# Side-chain substitutions in a minibinder against a DUF4296 protein

One arginine stands out in the binding site on this DUF4296 domain-containing protein from Niabella. It lies where a hydrophobic patch meets a basic surface, and it touches both an aromatic ring and acidic side chains of the 64-residue minibinder studied here. All structures and outcomes below come from a structure prediction model and have not been tested experimentally.

Target sequence: MKLIFIFFIPFLLFCRPLNAQQPSGSSPQPKVVDAFLDFLTEKIHLTPTERNQMRPLIVGYFSETRRINKTITDPLQREQERAALKISYRKSFTPILGNQRATRFFTEEQLFRRKIREVLKGRNVKKN

Starting binder sequence: SDAKIEFLGYMAEDEILDWKQELEDELAAGGGEVRAELAEAKAEIAEFEADPRPVAKEVLAELQ

Structure prediction before any mutation:
């Protein structure tokens, strides 16, 4: 029973393709993914082969990030889930990009998130 | 229509969700002045959902 139980657990994790096959509106449009790939190519110098390999991973990463942000309301649990997601995708990026560029992916994303938040807060606060 | 504007708009959607949740958490913790900030955030979200381009353009300009 022990070996069957172990294999069943990994299979259950793999059988959650619901995130990868979610219909719709949480997945980024192809043009959004292409624009982000253009940005990455400028920042971390993707080859054409690396770009093609990264595309499905980026789609999955953005889709999962959106799901976490939409569905997990507890702030600590949401941060934990986002961190776990980043660690998982860094492992997937590393064979393609190498360790340094895989880490830089998340640094560049964080820069964008910070800048976006600054703009949003500046518009919301509205100057006196 | 610039492709950079499109992806910045997509990323801004995630930041707006996170910002709204942070304000709601602060309100629940007793932050009185957060109520006005939450109302303004909801208005900004509605404007963004109608047209994401103004926010994306501001972000792009500040990254240059």
């Amino acid at each position: 029973m022990k070996l069957i139980f172990i294999f069943f657990i990994p299979f259950l994790l793999f059988c959650r393709p619901l995130n990868a096959q979610q219909p719709s509106g949480s997945s980024p449009q192809p043009k959004v993914v292409d624009a982000f790939l253009d940005f990455l190519t400028e920042k971390i110098h993707l080859t054409p082969t690396e770009r093609n390999q990264m595309r499905p991973l980026i789609v999955g990463y953005f889709s999962e990030t959106r799901r976490i942000n939409k569905t997990i309301t507890d702030p600590l649990q949401r941060e934990q889930e986002r961190a776990a997601l980043k660690i998982s995708y860094r492992k997937s990026f590393t064979p393609i990009l190498g360790n340094q560029r895989a880490t830089r992916f998340f640094t560049e994303e964080q820069l964008f998130r910070r800048k976006i938040r600054e703009v949003l807060k500046g518009r919301n606060v509205k100057k006196n | 229509s610039d492709a950079k504007i499109e992806f910045l708009g997509y990323m801004a959607e995630d930041e707006i969700l996170d910002w709204k949740q942070e304000l709601e958490d602060e309100l629940a913790a007793g932050g009185g002045e957060v109520r006005a900030e939450l109302a303004e955030a909801k208005a900004e979200i509605a404007e963004f959902e109608a047209d994401p381009r103004p926010v994306a353009k501001e972000v792009l300009a500040e990254l240059q």

That arginine is target R66. The binder's first helix runs past it, from the target's hydrophobic V32, A35, F36 and F112 toward its basic R78, R82 and R117. The second helix reaches target R123, and the third lies against target K115, I116, V119 and L120. Each candidate is built on and compared with the reference, the best design so far, which is initially the starting binder.

## F7L

Replacing F7 with leucine in the first helix is predicted to strengthen binding. The phenylalanine touches target V32, A35, F36, F39 and F112, whereas leucine rests against A35 and F36. A smaller hydrophobic side chain may fit this patch more comfortably, even though it reaches less of it. This candidate becomes the reference.

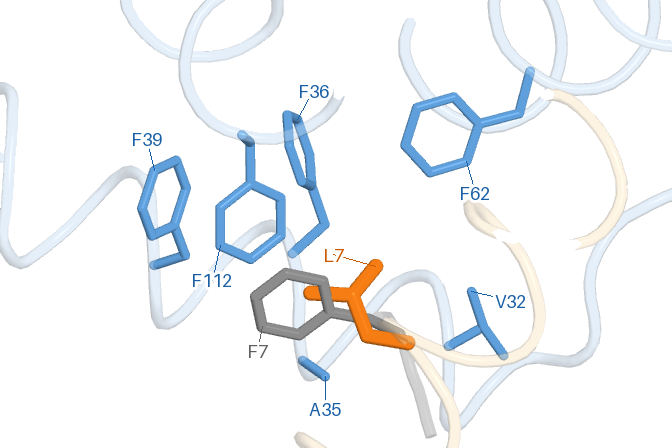
F7L, with the old side chain in gray, the new one in orange and target residues, including A35, F36 and F112, in blue. The close-ups each come from a single predicted structure, whose polar contacts are dashed; the description keeps to bonds found in a majority of the models.

## E15Q and Q21Y

Together, E15Q and Q21Y leave predicted binding about the same. Both sit in the first helix. Glutamine 15 stays against target R113 and I116 but gives up the salt bridges to R113 and R117, while tyrosine 21 meets target T73 and R78 as the glutamine did. The substitutions could each be neutral or could offset one another. Neither is kept.

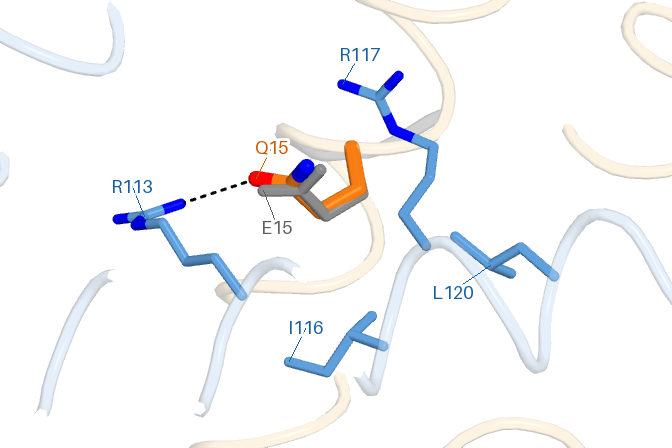
E15Q beside target R113, I116, R117 and L120.

## L8F

The first-helix substitution L8F makes little difference to predicted binding. Phenylalanine retains the leucine's contact with target F112 and adds I116, but binder E62 loses its salt bridge to target K115. The ring seems to be accommodated without net benefit, so L8 stays.

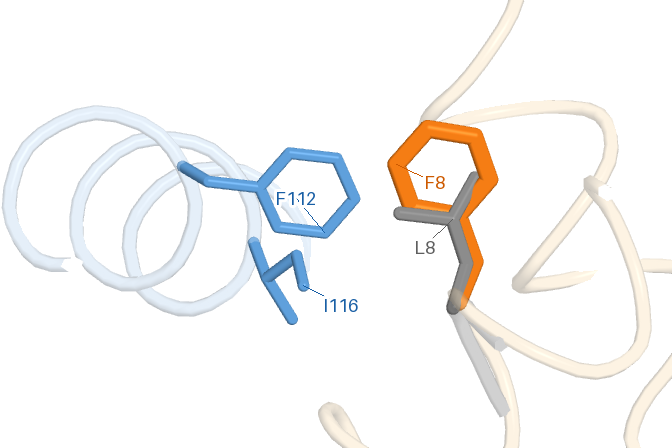
L8F next to target F112 and I116.

## Y10L and E40M

Combining Y10L in the first helix with E40M in the second is predicted to weaken binding greatly. Y10 lies against target P28, V32, F62 and R66, and its backbone hydrogen-bonds to R66. Leucine reaches only F62 and R66, and the hydrogen bond disappears, as does the salt bridge from binder D14 to R66. Methionine 40 settles against target N124. Disruption around R66 is a plausible cause, though the pair cannot be separated here. The reference stands.

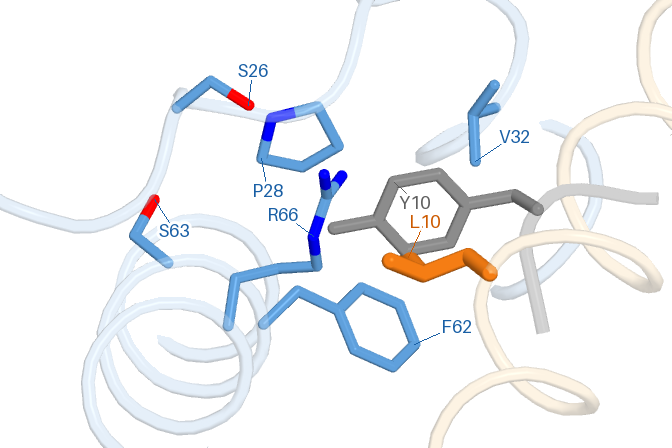
Y10L among target P28, V32, F62 and R66.

## E6V and D14H

A candidate carrying E6V and D14H, both in the first helix, is predicted to bind much more weakly. Position 6 shifts from target K31 to V32. Histidine 14 hydrogen-bonds to target N69 and R113, replacing the aspartate's salt bridges to R66 and R113. A mostly neutral ring may be a poor replacement for a negative charge between arginines, although E6V could also contribute. Both are dropped.

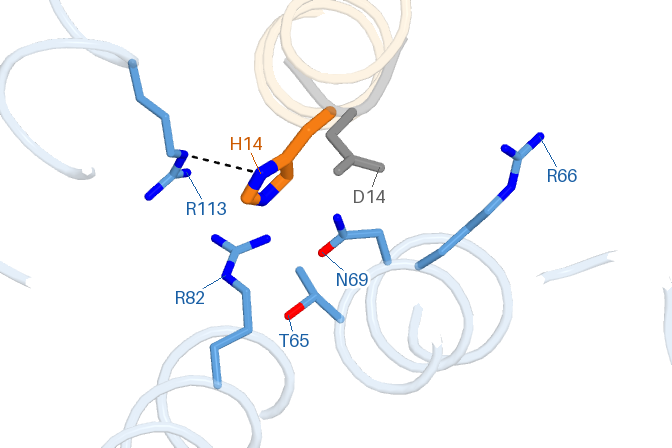
D14H with target R66, N69, R82 and R113.

## E40H

With E40H alone, predicted binding is essentially unchanged. The glutamate in this second-helix position only grazes target N124, and histidine is similarly loose against N124 and N128. The position appears too peripheral for its charge to matter much, and the reference keeps E40.

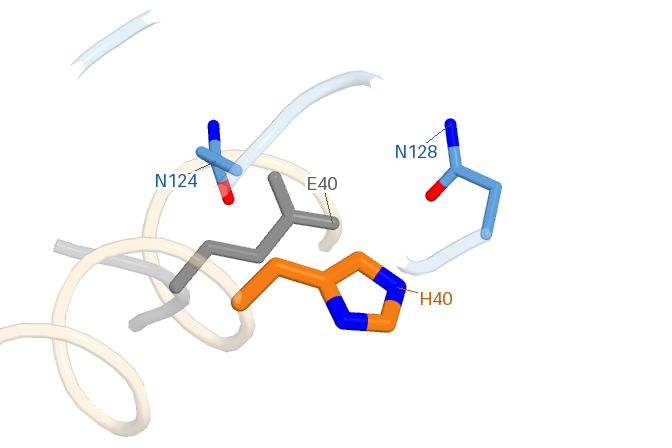
E40H near target N124 and N128.

## E40N

E40N is predicted neither to strengthen nor to weaken binding appreciably. Asparagine sits more closely against target N124 than glutamate does, to no evident advantage, and is not adopted. Tolerance at this position suggests that Y10L was the costly partner of E40M, although methionine itself is never tested alone.

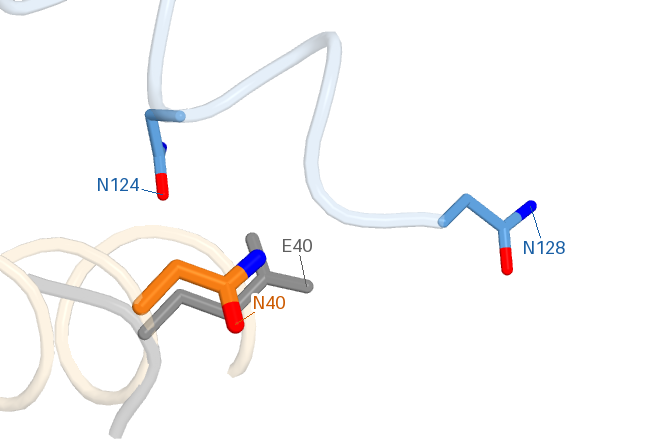
E40N near target N124 and N128.

## D18M and E44V

Pairing D18M in the first helix with E44V in the second is predicted to strengthen binding greatly. D18 forms salt bridges with target R78, R82 and R117, while methionine instead leans on target N69. Position 44 exchanges a salt bridge to target K127 for a glancing approach to L120 and R123.

The contacts do not readily explain the gain. Charged groups pay a price for shedding water, which salt bridges may not repay, and binder M11 now also reaches target F36 and I116. Neither substitution can be credited alone, and both enter the reference.

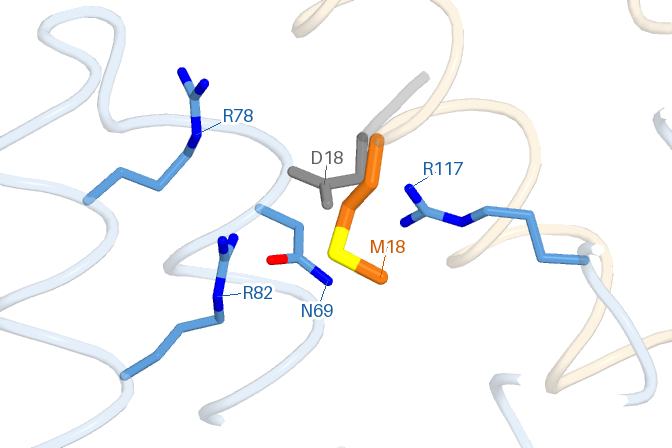
D18M among target N69, R78, R82 and R117.

## M11D

Introducing M11D into the first helix is predicted to weaken binding severely. Methionine nestles among target F36, F112, R113 and I116. With aspartate, the binder cannot be placed reliably, so its new contacts are unknown. A short, charged side chain is probably ill suited to these largely hydrophobic surroundings. M11 is retained.

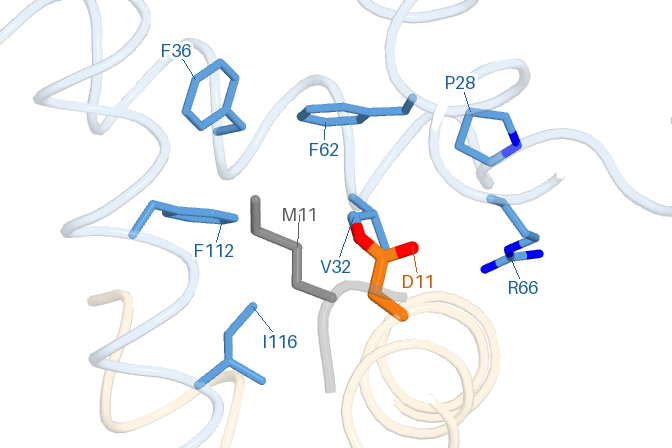
M11D with target F36, F62, F112 and I116.

## M11W

At the same position, M11W is predicted to weaken binding. Tryptophan keeps target F36, F112 and R113 and adds F62 and E109, but loses I116. Binder L7, which touches target F112 in the current reference, also loses that contact. Hydrophobic character alone seems insufficient: flexible methionine may fill the space in a way that a large, rigid ring cannot. The reference is unchanged.

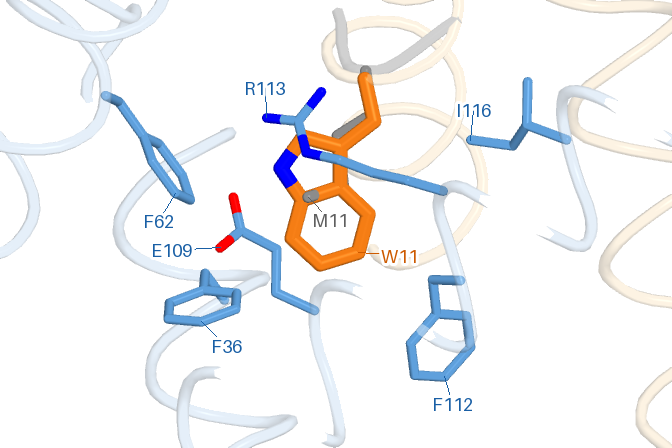
M11W among target F36, F62, E109, F112, R113 and I116.

## K4R and E37Q

Predicted binding weakens when K4R in the first helix accompanies E37Q in the second. Lysine and arginine at position 4 both merely brush target A35, and position 37 loses its faint contact with target K121. Binder E13 loses a salt bridge to target K70, but other contacts form, leaving no clear explanation. Neither substitution is carried forward.

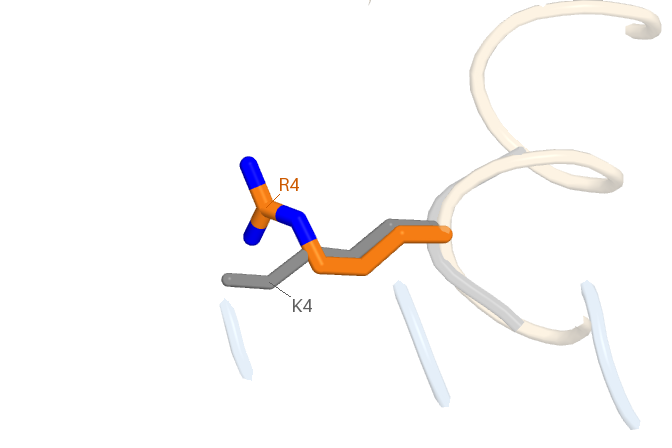
K4R, with no target residue close enough to be drawn.

## D14Q and V59Y

D14Q together with the third-helix substitution V59Y is predicted to weaken binding sharply. Glutamine 14 touches target R66 and hydrogen-bonds to N69, but cannot form the aspartate's salt bridges to R66 and R113. Tyrosine 59 keeps the valine's contacts with target I116 and V119 and extends to F112 and K115. Lost charge at position 14 echoes the D14H candidate, though added bulk at 59 may also hurt. The pair is set aside.

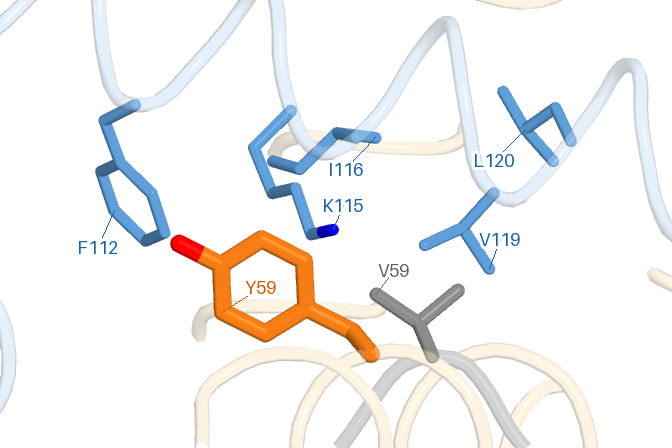
V59Y against target F112, K115, I116 and V119.

## E62Y and L63V

At the end of the third helix, E62Y and L63V are jointly predicted to weaken binding. Tyrosine 62 stays on target V119, adds K115 and hydrogen-bonds to E118, at the cost of the salt bridge to K126. Valine 63 touches target F112 as well as K115. These additions may not offset the lost salt bridge or the separation of binder M11 from target I116. The reference keeps E62 and L63.

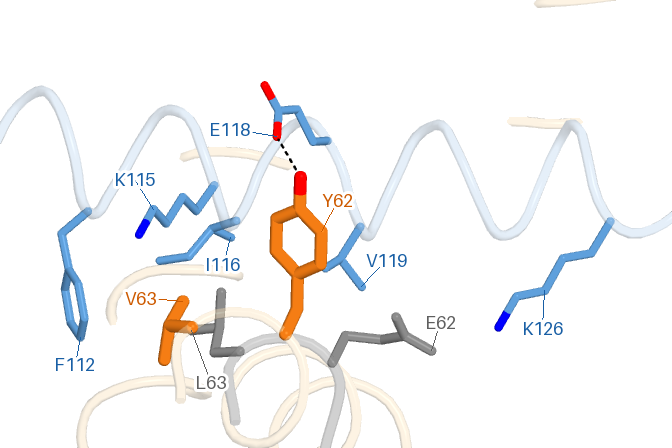
E62Y and L63V with target F112, K115, E118, V119 and K126.

## D14E and M18W

The candidate with D14E and M18W is predicted to bind more weakly. Glutamate 14 preserves the salt bridges to target R66 and R113, and tryptophan 18 reaches beyond target N69 to R78, R82 and R117. Nearby, however, binder E13 loses contacts with target R66 and K70, and binder L17 leaves N69. The larger side chains may unsettle this stretch of the first helix. Neither is kept.

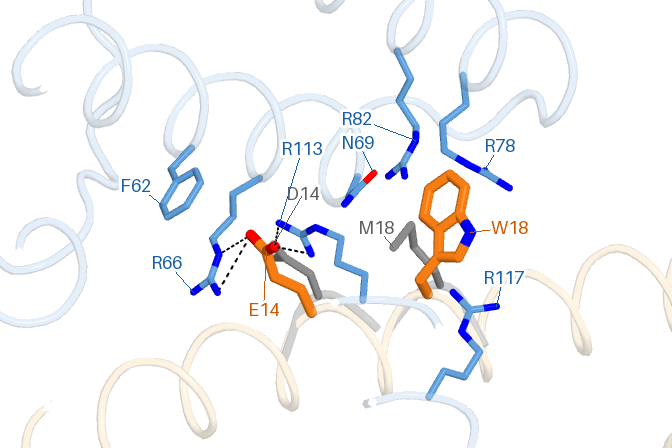
D14E and M18W among target R66, N69, R78, R82, R113 and R117.

## D2E and L7P

Making D2E and L7P near the binder's amino terminus is predicted to weaken binding greatly. Position 2 loses only a marginal contact with target K31. Proline 7 keeps target A35 but trades F36 and F112 for K31 and V32, and binder Y10 loses its backbone hydrogen bond to target R66. Proline lacks the amide hydrogen that helical hydrogen bonding needs, so distortion of the first helix is a reasonable inference. The reference stands.

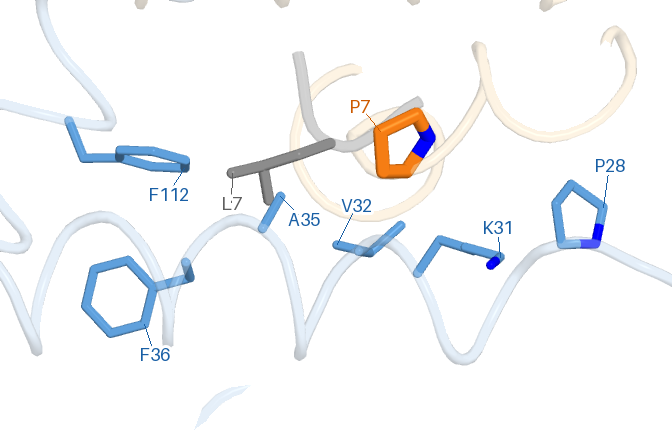
L7P with target K31, V32, A35, F36 and F112.

## L7V

On its own, L7V is predicted to weaken binding. Leucine spans target A35, F36 and F112, whereas valine reaches only F36, and binder L8 and M11 both lose target I116. Valine is shorter and less favorable in helices. Taken with the phenylalanine result, this suggests that the patch prefers an intermediate size, and L7 stays.

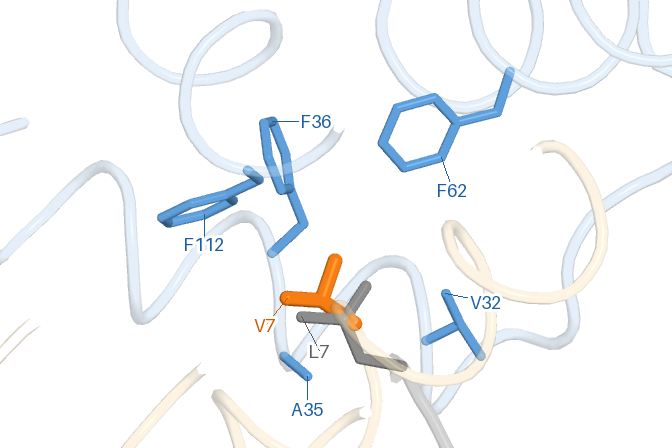
L7V beside target A35, F36 and F112.

## I16L

Exchanging isomers in the first helix through I16L is predicted to strengthen binding greatly. Both side chains rest against target L120, and the only added contact is between binder V59 and that same leucine. This hardly explains so large an effect. Leucine's greater helix preference, or its different branching, may let the first and third helices fit better around L120. The candidate becomes the reference.

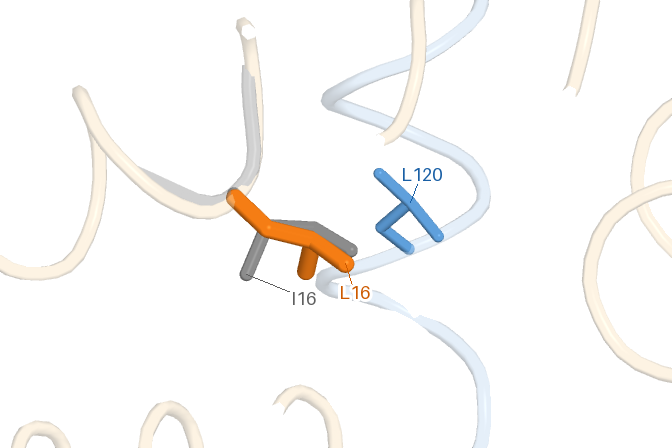
I16L next to target L120.

## Y10D and A12W

The first-helix pair Y10D and A12W is predicted to weaken binding severely. Aspartate 10 keeps the backbone hydrogen bond to target R66 and gains one to the backbone of Q29, but lacks the ring's packing against F62 and R66. Alanine 12 lies loosely near target I116 and L120, yet tryptophan meets V32, while binder L7 leaves target A35 and F36. This suggests a displaced helix, for which either substitution could be responsible. Both are dropped.

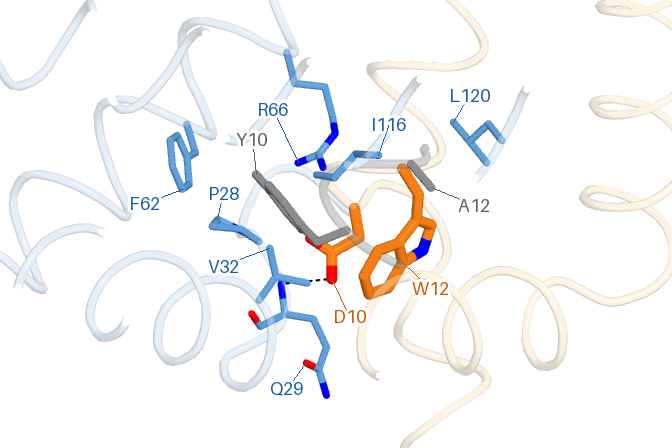
Y10D and A12W with target Q29, V32, F62, R66, I116 and L120.

## The design with F7L, I16L, D18M and E44V

The best design of the series carries F7L, I16L, D18M and E44V. It is predicted to bind much more strongly than the starting binder, and its interface is modelled with confidence.

Final binder sequence: SDAKIELLGYMAEDELLMWKQELEDELAAGGGEVRAELAEAKAVIAEFEADPRPVAKEVLAELQ

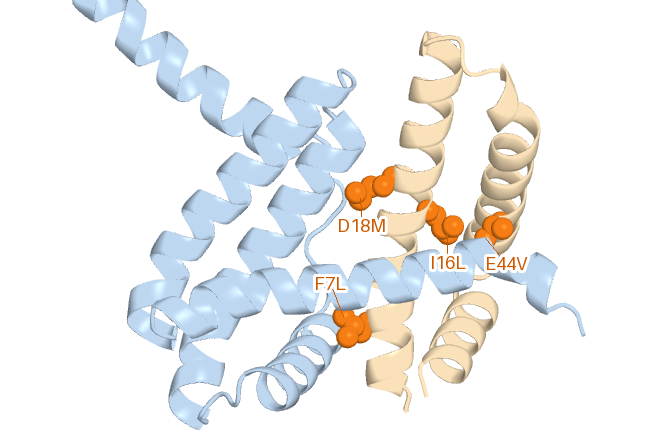
The whole final complex, with the target in pale blue, the binder in pale orange and the side chains that differ from the start as orange spheres.

## What this target wants from a binder

The predictions favor a first helix whose hydrophobic side chains are closely matched to the surface. Leucine is preferred at binder position 7, against target A35, F36 and F112, and at 16, against target L120. Methionine is preferred at 11, among target F36, F62, F112 and I116.

Around target R66, they favor keeping tyrosine at binder position 10 and aspartate at 14, although that evidence comes from paired substitutions. Methionine at 18 and valine at 44 are likewise favored as a pair. In the best design, binder E13, E15, E22 and D25 meet the target's basic residues, and the third helix adds V59 against target I116, V119 and L120, with binder E62 reaching target K126. Binder positions 8 and 40 show some tolerance.

The predictions argue against negative charge or a bulky ring at 11, and against phenylalanine or valine at 7. Less directly, they disfavor proline at 7, loss of the ring at 10 and loss of the charge at 14. Larger side chains and extra salt bridges do not reliably strengthen predicted binding here, so a substitution is best judged by how it and its neighbors fit the target together.